# Reading an antibody interface with SdhE

SdhE is a bacterial FAD assembly factor. The site addressed here is a surface of helices and adjoining loops.

Target sequence: MATYDRPGGVEDPLAEQRKRLRFRSWHRGTKEINHLLGTFADDWIERLDAGQLARYEALLENSDPDLYDWITARAPPPSEFDDLLVLMRSVQGKPVTT

Starting antibody Fv: VH: QVQLQESGPGLVKPSETLSLTCTVSGGSISSGFYLWGWIRQPPGKGLEWIGSIYGNTITGYNPSLKSRVTISVDTSKNQFSLKMNSMTAADTAVYYCARQSILLSKGGPLKLITAFDYWGQGTLVTVSS VL: QSALTQPPSVSGAPGQRVAISCTGSSANIGGGYSVHWYQQLPRTAPKLLIYGNSKRPSGVPDRFSGSQSGTSASLVITGLQPEDEADYFCQSNYGSPLSSVFGTGTKVTVL

Predicted starting complex, target first:
Amino acid sequence: MATYDRPGGVEDPLAEQRKRLRFRSWHRGTKEINHLLGTFADDWIERLDAGQLARYEALLENSDPDLYDWITARAPPPSEFDDLLVLMRSVQGKPVTT
Amino acid sequence: QVQLQESGPGLVKPSETLSLTCTVSGGSISSGFYLWGWIRQPPGKGLEWIGSIYGNTITGYNPSLKSRVTISVDTSKNQFSLKMNSMTAADTAVYYCARQSILLSKGGPLKLITAFDYWGQGTLVTVSS
Amino acid sequence: QSALTQPPSVSGAPGQRVAISCTGSSANIGGGYSVHWYQQLPRTAPKLLIYGNSKRPSGVPDRFSGSQSGTSASLVITGLQPEDEADYFCQSNYGSPLSSVFGTGTKVTVL
């Protein structure tokens, strides 16, 4: 797992947002979506810039079935999430169904 | 090893629609690790990116061409296609299809970076009456 | 969207060093998007030569090297050989992985 550590003495102005989004990523309605979102957040939330974080926060406002379909390539996402879905799919690969 | 091959008409009349197909062999067009792109090169000139497609449905287009370009995928034939409306003599070019690999930026804010790692041989499209 | 700027041509004698610049902006190279380089031999398709600023695909000789600084990148050919006579294009992304931009192209002539 790749991590990005901030230099000592410099606070991250987005730290509370990253913490909340990481928590929200793990606390969804099914095991499958928890795993898809949670592992993405664990691996990458520290490396998202302010714009990406804002779009990720907006993405999490959508239903679990929609998110599952978009991440697993069963349906196209709303276009505002195009770049983010390319990121999510490319670093996680296709989800494995259980 | 993946191979790409363009096919389509070499001659198109002005104002008509160009339709080109890229057939992919040695790999799946449905892979989530690649984009699939179209690039053109007018005779004696440079390369111009036309557009790319990811995940069968997510597209990006060159803003100067966006109003008249559509890229689509046919997964059953392992092909992706280019349609370009309202062709003019300025659109005469060699048209290439290519695969794009996805790279992550090192350190810092995360960026996805794409490179065209495999190209078709190219097909000349001439726009003439 | 503006092309990345390259010199139209460079030349060198066999065995010499040539360098090709590729100049962009904060929207592409300066925004953290790596630069890739393509070699196009006469009447052939382009071939990936350098990716991720400085990495060589298998089969590309180590006399080809790349670097990036600020909003610019450079391709260097050392030990110039006659078969290096070709067109060279840089390429990067423009603000997203769904948007690409090529350089204007540079003809390398071996004297």
């Amino acid at each position: 797992m790749a991590t990005y550590d901030r230099p000592g003495g410099v606070e991250d102005p987005l730290a509370e947002q990253r913490k909340r989004l990481r928590f929200r990523s793990w606390h969804r309605g099914t095991k499958e979506i928890n795993h898809l979102l949670g592992t993405f957040a664990d691996d990458w939330i520290e490396r998202l810039d302010a714009g990406q974080l804002a779009r990720y926060e907006a993405l999490l406002e959508n239903s679990d079935p929609d998110l599952y379909d978009w991440i697993t390539a069963r349906a196209p996402p709303p276009s505002e999430f195009d770049d983010l879905l390319v990121l999510m799919r490319s670093v996680q690969g296709k989800p494995v169904t259980t | 090893q993946v191979q790409l091959q363009e096919s389509g008409p070499g001659l198109v009349k002005p104002s008509e629609t160009l339709s080109l197909t890229c057939t992919v062999s040695g790999g799946s067009i449905s892979s989530g690790f690649y984009l699939w792109g179209w690039i053109r090169q007018p005779p004696g000139k440079g390369l111009e990116w036309i557009g790319s497609i990811y995940g069968n449905t997510i597209t990006g287009y060159n803003p100067s061409l966006k109003s008249r370009v559509t890229i689509s995928v046919d997964t059953s034939k392992n092909q992706f296609s280019l349609k370009m409306n309202s062709m003019t003599a300025a659109d005469t070019a060699v048209y290439y299809c290519a695969r794009q690999s996805i790279l992550l930026s090192k350190g810092g804010p995360l960026k996805l970076i794409t490179a065209f790692d495999y190209w078709g041989q190219g097909t000349l499209v001439t726009v003439s009456s | 969207q503006s092309a990345l700027t390259q010199p139209p041509s460079v030349s060198g004698a066999p065995g010499q060093r040539v360098a090709i610049s590729c100049t962009g902006s904060s929207a592409n190279i300066g925004g953290g998007y790596s630069v890739h380089w393509y070699q196009q031999l006469p009447r052939t398709a382009p071939k990936l030569l350098i990716y991720g600023n400085s990495k060589r695909p298998s089969g590309v000789p180590d006399r080809f090297s790349g670097s990036q600084s600020g909003t610019s990148a450079s391709l260097v050919i050392t030990g110039l050989q006659p078969e290096d006579e070709a067109d060279y294009f840089c390429q990067s992304n423009y603000g997203s992985p769904l948007s690409s931009v090529f350089g204007t192209g540079t003809k390398v002539t071996v004297l």

The site includes SdhE's Trp44, Arg47 and Asp49, and the stretch from Asp82 to Ser90. Antibody residues are marked HC (heavy chain) or LC (light chain) and numbered sequentially along each chain; unmarked residues are SdhE's.

All structures, and all verdicts on whether binding rises, falls or holds, are computed rather than measured. Each round alters the reference, meaning the best design so far.

## HC Y54R and L112P

Is there any binding benefit from HC Y54R with L112P?

None; they are a large predicted liability. In the reference, HC Tyr54 lies against Val86 and Arg89, and HC Leu112 against Val86 and Leu87. The variant cannot be placed reliably. Arginine may repel Arg89, while proline may distort CDR-H3.

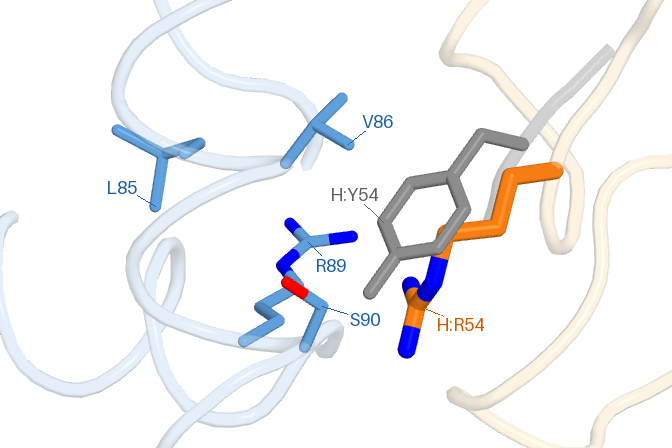
HC Y54R near Val86 and Arg89, overlaid on the earlier pose, with the old side chain gray, the new orange and target residues blue. Here and below, any dashes link polar atoms that lie close in one sampled model; a bond that most other predictions lack is treated as absent in the text.

## HC G107L and L110F, LC S96D

Would these substitutions strengthen the grip on SdhE?

No, the modelled grip is far weaker, and its geometry uncertain. The original HC Gly107 and Leu110 hydrogen-bond to Arg47 through their backbones, and LC Ser96 bonds to Asp83. Added bulk could crowd CDR-H3, and the new aspartate could repel Asp83.

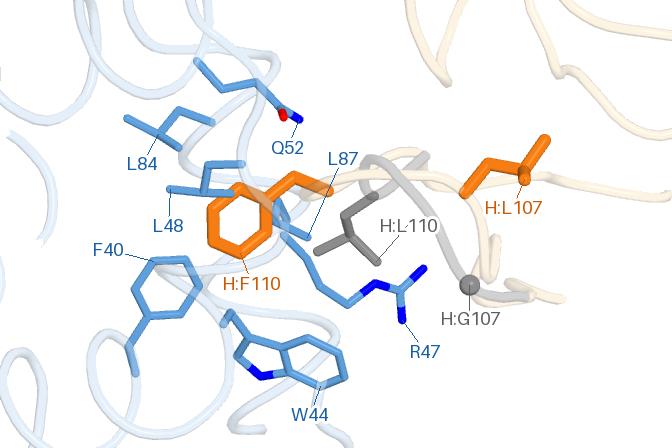
HC L110F and G107L near Trp44, Arg47 and Leu87, overlaid on the earlier pose.

## HC K106D

What is the best estimate: does HC K106D strengthen, weaken or preserve binding?

It weakens binding, by this prediction. The lysine only grazes Arg47, and the aspartate makes no lasting contact despite its complementary charge. HC Leu104 trades Val91 for Val96, but the contacts leave the decline unexplained.

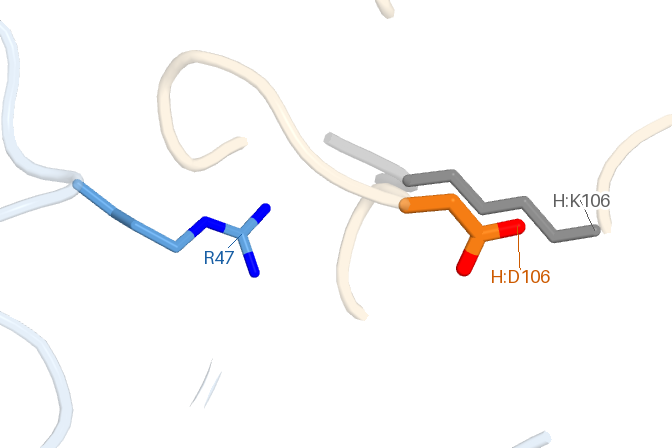
HC K106D with Arg47.

## HC G108N and L110A

How does this variant compare with the reference in affinity?

It is predicted to fall far short. HC Gly108 normally offers Arg47 a backbone hydrogen bond, while HC Leu110 nestles against Trp44, Arg47 and Leu87. No dependable arrangement emerges, and the two substitutions' effects cannot be separated here.

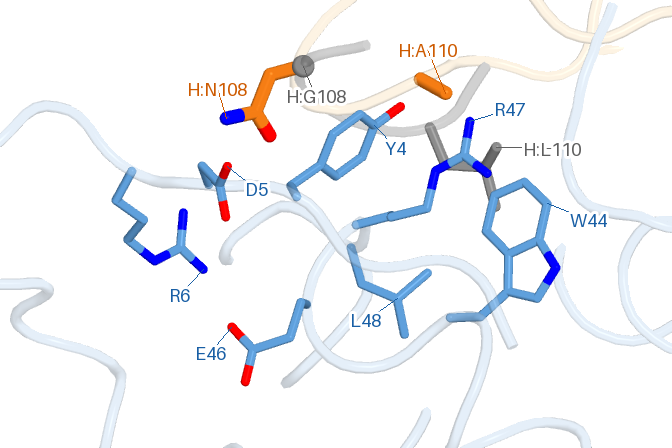
HC L110A and G108N near Trp44 and Arg47.

## LC S96D and P97I

True or false: this pair would boost affinity.

False; computed affinity drops sharply, with no trustworthy pose. LC Ser96 bonds to Asp83 in the reference, and LC Pro97 brushes Asp83 and Val86. As in round 2, an aspartate replaces the partner of an acidic residue, so repulsion is plausible.

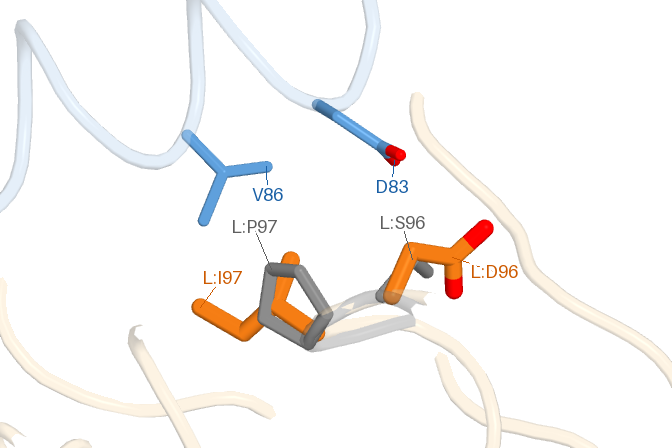
LC S96D and P97I near Asp83 and Val86, overlaid on the earlier pose.

## HC I58V and G108E, LC L98I

These substitutions would impair recognition of SdhE. True?

True, predicted recognition suffers badly. HC Ile58 and LC Leu98 both rest on Asp82 and Val86, and the variant's placement is unclear. Reshaping both may loosen that patch, though glutamate at HC 108 could also disturb the backbone bond to Arg47.

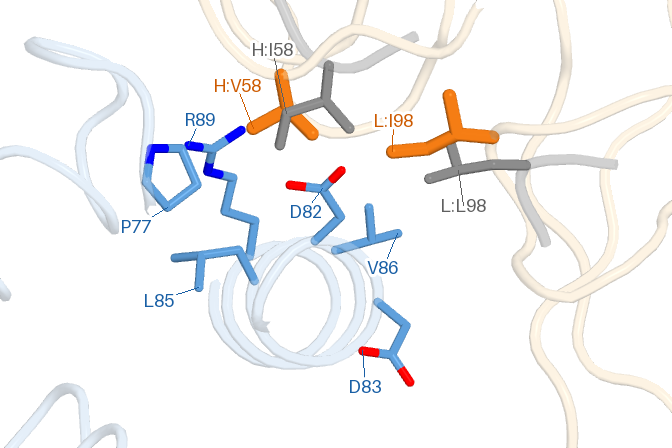
HC I58V and LC L98I near Pro77, Asp82 and Val86.

## HC I58V and I102V

Does binding gain anything from these two valines?

No, they carry a heavy predicted cost. HC Val58 keeps Pro77 and Asp82 but no longer reaches Val86. HC 102 exchanges packing on Ser90 for a backbone bond to Lys94, and HC Leu112 picks up Ser90. Shorter side chains may fill the interface less well.

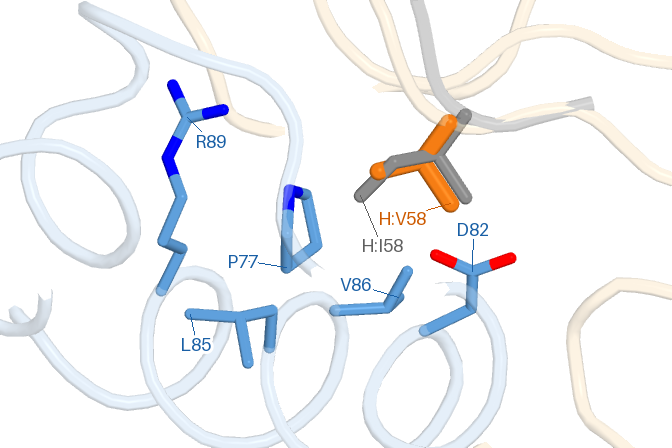
HC I58V near Pro77, Asp82 and Val86.

## HC G108A

Would HC G108A tighten the antibody's hold?

No, expected binding stays roughly where it was, so the reference stands. Alanine meets Tyr4 and HC Pro109 meets Asp49, while hydrogen bonds to Arg47 from HC 108 and HC Ser105 disappear. Gains and losses may cancel.

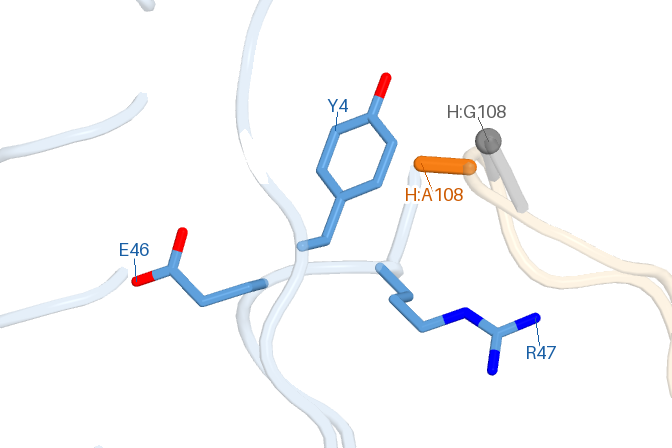
HC G108A near Tyr4 and Arg47.

## HC Y54V and I102L, LC L98Y

Is this trio likely to strengthen, weaken or preserve binding?

It weakens binding greatly in the model, which finds no settled pose. HC Tyr54 and LC Leu98 flank Val86, and HC Ile102 covers Ser90. Shrinking one flank while enlarging the other may spoil the fit.

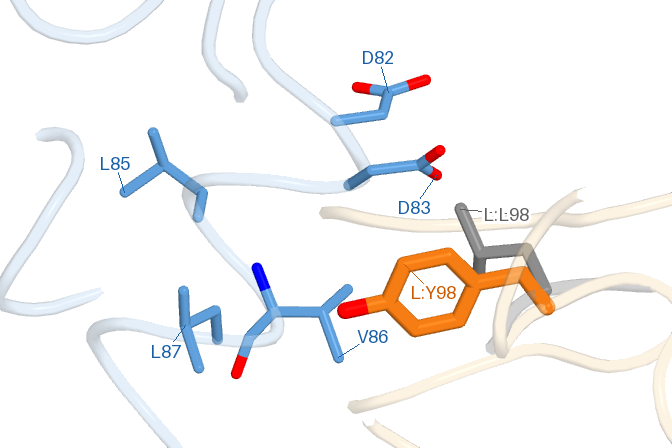
LC L98Y near Asp82 and Val86, overlaid on the earlier pose.

## HC Y54P and G108P

How does the double proline variant measure up to the reference?

Its predicted affinity is far lower and its position doubtful. Proline removes the HC 54 aromatic ring from Val86 and Arg89, and at HC 108 it restricts a backbone that bonds to Arg47. Either could matter.

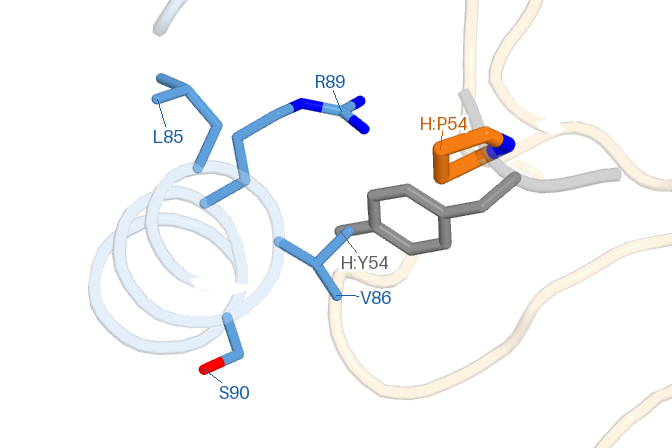
HC Y54P near Val86 and Arg89.

## HC F33Q and K106D

True or false: these substitutions together would raise affinity.

True, predicted affinity goes up, and this becomes the reference. HC 33 gives up its packing on Gly93 without finding a stable partner, and HC Asp106 merely skims Arg47. Since K106D alone fared worse, the comparison points to F33Q, although the contacts do not show why.

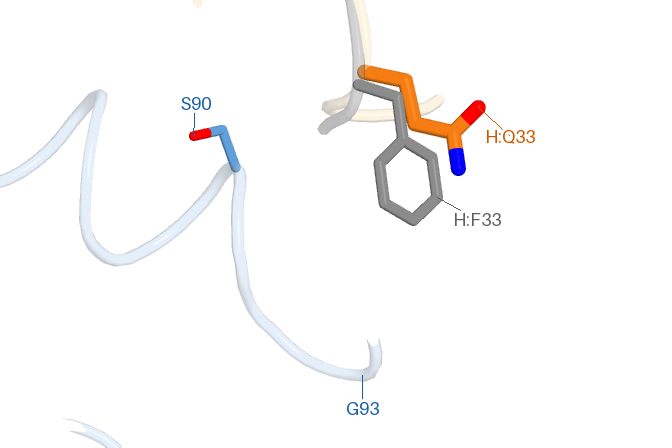
HC F33Q near Ser90 and Gly93.

## HC S105P

HC S105P would impair recognition. True?

Not true; modelled recognition improves, and the proline is carried forward. The serine's side-chain bond to Arg47 goes, but the backbone bond survives, and HC Gln33 now bonds to the Ser90 backbone. Proline may hold CDR-H3 in a suitable shape.

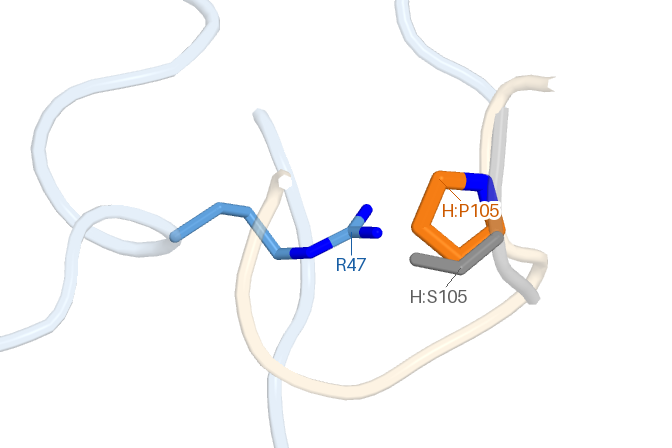
HC S105P with Arg47.

## LC P97I

Is there any binding benefit from LC P97I alone?

None; it is a predicted liability. Isoleucine retains proline's packing on Asp83, adds a backbone bond to it and reaches Val86. These extra contacts do not explain the result; perhaps proline's rigidity matters more to CDR-L3.

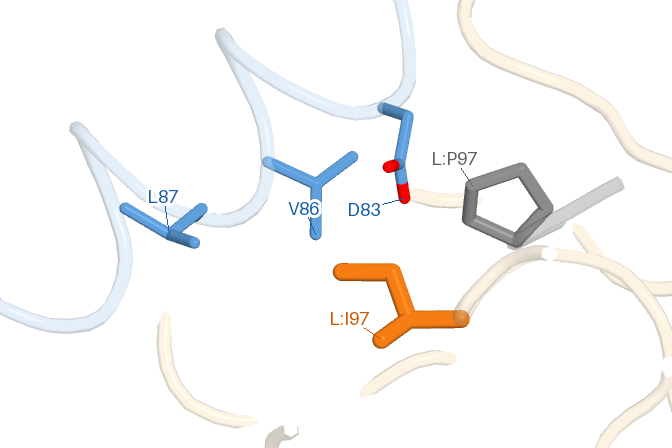
LC P97I near Asp83 and Val86.

## HC T57E and L112W, LC L98Y

Would these larger side chains strengthen the grip?

No, the computed grip weakens severely, leaving the pose unresolved. HC Thr57 sits against Ala75 and Pro76, HC Leu112 against Asp83, Val86 and Leu87, and LC Leu98 against Asp82. These close-fitting spots may not accommodate a charge and two aromatics.

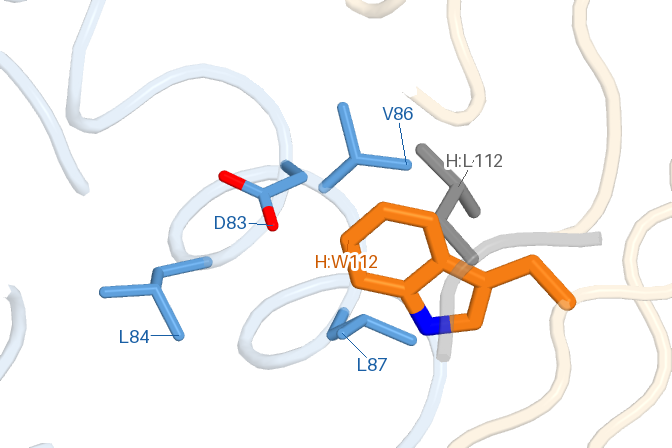
HC L112W near Asp83, Val86 and Leu87, overlaid on the earlier pose.

## HC L35Y, L110R and K111R

At a best guess, is binding stronger, weaker or unchanged?

Much weaker, by this prediction, with no credible placement. HC Leu35 only edges Val86, while HC Lys111 forms a salt bridge with Asp49. Arginine preserves that charge, but at HC 110 it introduces one among Trp44, Leu48 and Leu87, probably a poor match.

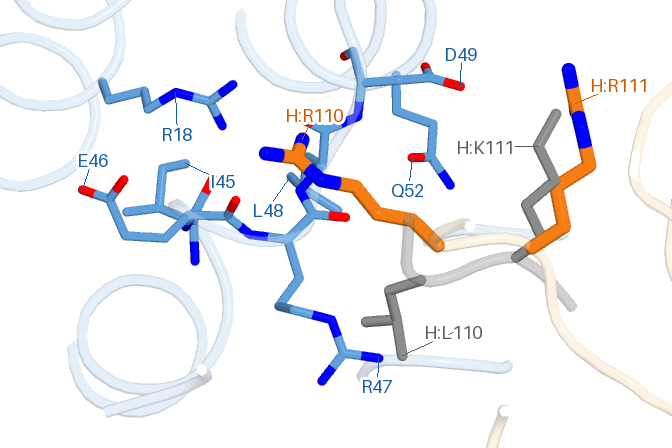
HC L110R and K111R near Arg47, Leu48 and Asp49, overlaid on the earlier pose.

## HC G55Q and L110A, LC S99R

How does this variant's affinity compare with the reference's?

It is predicted to outperform the reference, and replaces it. HC Gln55 reaches Ala73 and hydrogen-bonds to Arg89, where glycine had no regular partner. HC Ala110 loses Leu48 and Leu87 but keeps Trp44, Arg47 and its backbone bonds to Arg47 and Gln52. LC 99 makes no persistent contact before or after.

Elsewhere, HC Thr57 bonds to Arg89, HC Ile58 shifts from Val86 to Arg89, LC Pro97 gains Val86 and HC Ile102 leaves Ser90. The new bonds to Arg89 may help, but no substitution is isolated. L110A's presence here casts suspicion on G108N in round 4.

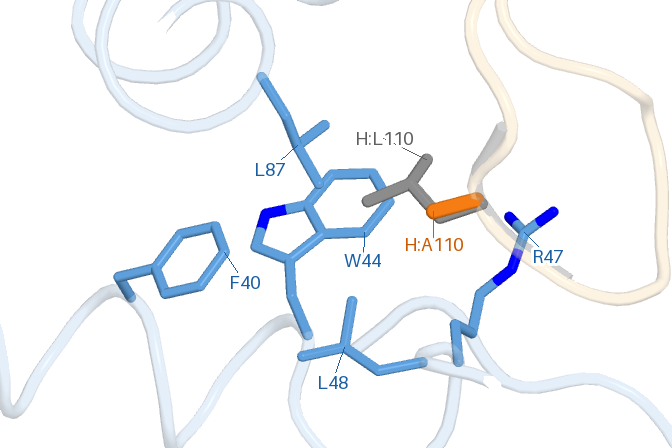
HC L110A near Trp44, Arg47 and Leu87.

## HC Q33E and Y54V, LC P97Y

True or false: these substitutions would increase affinity.

False; expected affinity goes down. HC 33 and HC 54 both lose hydrogen bonds to the Ser90 backbone, and their packing dwindles to glancing contacts with Lys94 and Val86 respectively. LC Tyr97 bonds to the Asp83 backbone but leaves Val86. New contacts from HC Ile58 and Gly107 apparently fail to compensate.

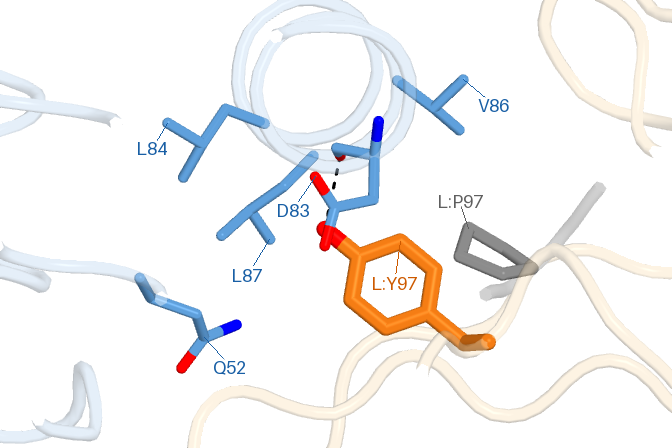
LC P97Y near Asp83 and Val86.

## LC Y94E and P97I

This pair would impair recognition. True?

True, predicted recognition declines. LC 94 has no sustained contact in either form, and LC Ile97 touches Asp83 and Val86 just as proline does. HC Ile58 moves from Arg89 back to Val86. The contacts explain little, but the result echoes P97I alone.

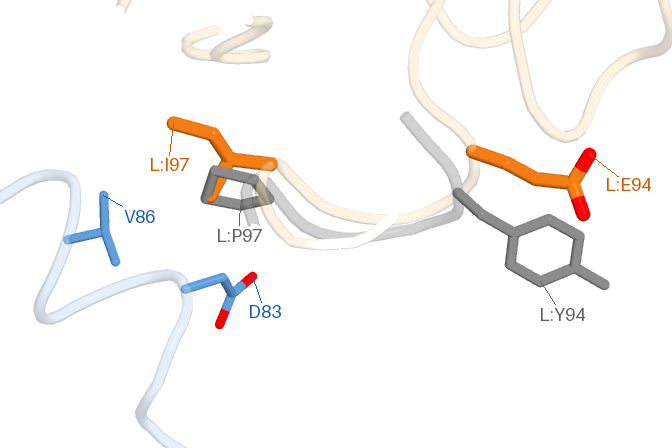
LC P97I and Y94E, with Asp83 and Val86.

## What SdhE asks of a binder

The best design comes from round 16 and carries HC F33Q, G55Q, S105P, K106D and L110A, plus LC S99R. Its interface is modelled with confidence, and its predicted binding is far better than the starting antibody's.

Final sequence: VH: QVQLQESGPGLVKPSETLSLTCTVSGGSISSGQYLWGWIRQPPGKGLEWIGSIYQNTITGYNPSLKSRVTISVDTSKNQFSLKMNSMTAADTAVYYCARQSILLPDGGPAKLITAFDYWGQGTLVTVSS VL: QSALTQPPSVSGAPGQRVAISCTGSSANIGGGYSVHWYQQLPRTAPKLLIYGNSKRPSGVPDRFSGSQSGTSASLVITGLQPEDEADYFCQSNYGSPLRSVFGTGTKVTVL

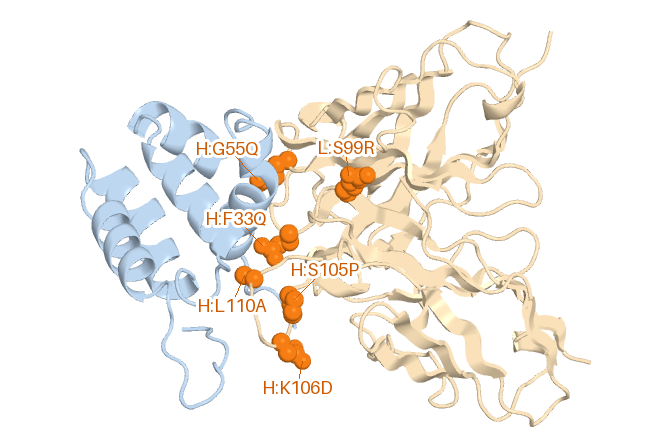
The final complex, with SdhE pale blue, the antibody pale orange and side chains that differ from the start as orange spheres.

The predictions favor a CDR-H3 that holds Arg47 through backbone hydrogen bonds, with proline at HC 105, a small residue at HC 108, and alanine or leucine at HC 110 beside Trp44. HC Leu104 adds hydrophobic packing there, and HC Lys111 supplies a positive charge for Asp49.

Across Asp82 to Ser90, they favor keeping the fitted side chains of HC Tyr54, Ile58 and Leu112, along with LC Pro97. Neutral polar groups suit the neighboring positions: HC Gln55 and Thr57 for Arg89, and HC Gln33 for the Ser90 backbone.

They disfavor isoleucine at LC 97. Less certainly, because these changes come only in combinations, they also disfavor replacing HC Tyr54, shortening HC Ile58, putting aspartate at LC 96, and adding bulk at HC 110, HC 112 or LC 98.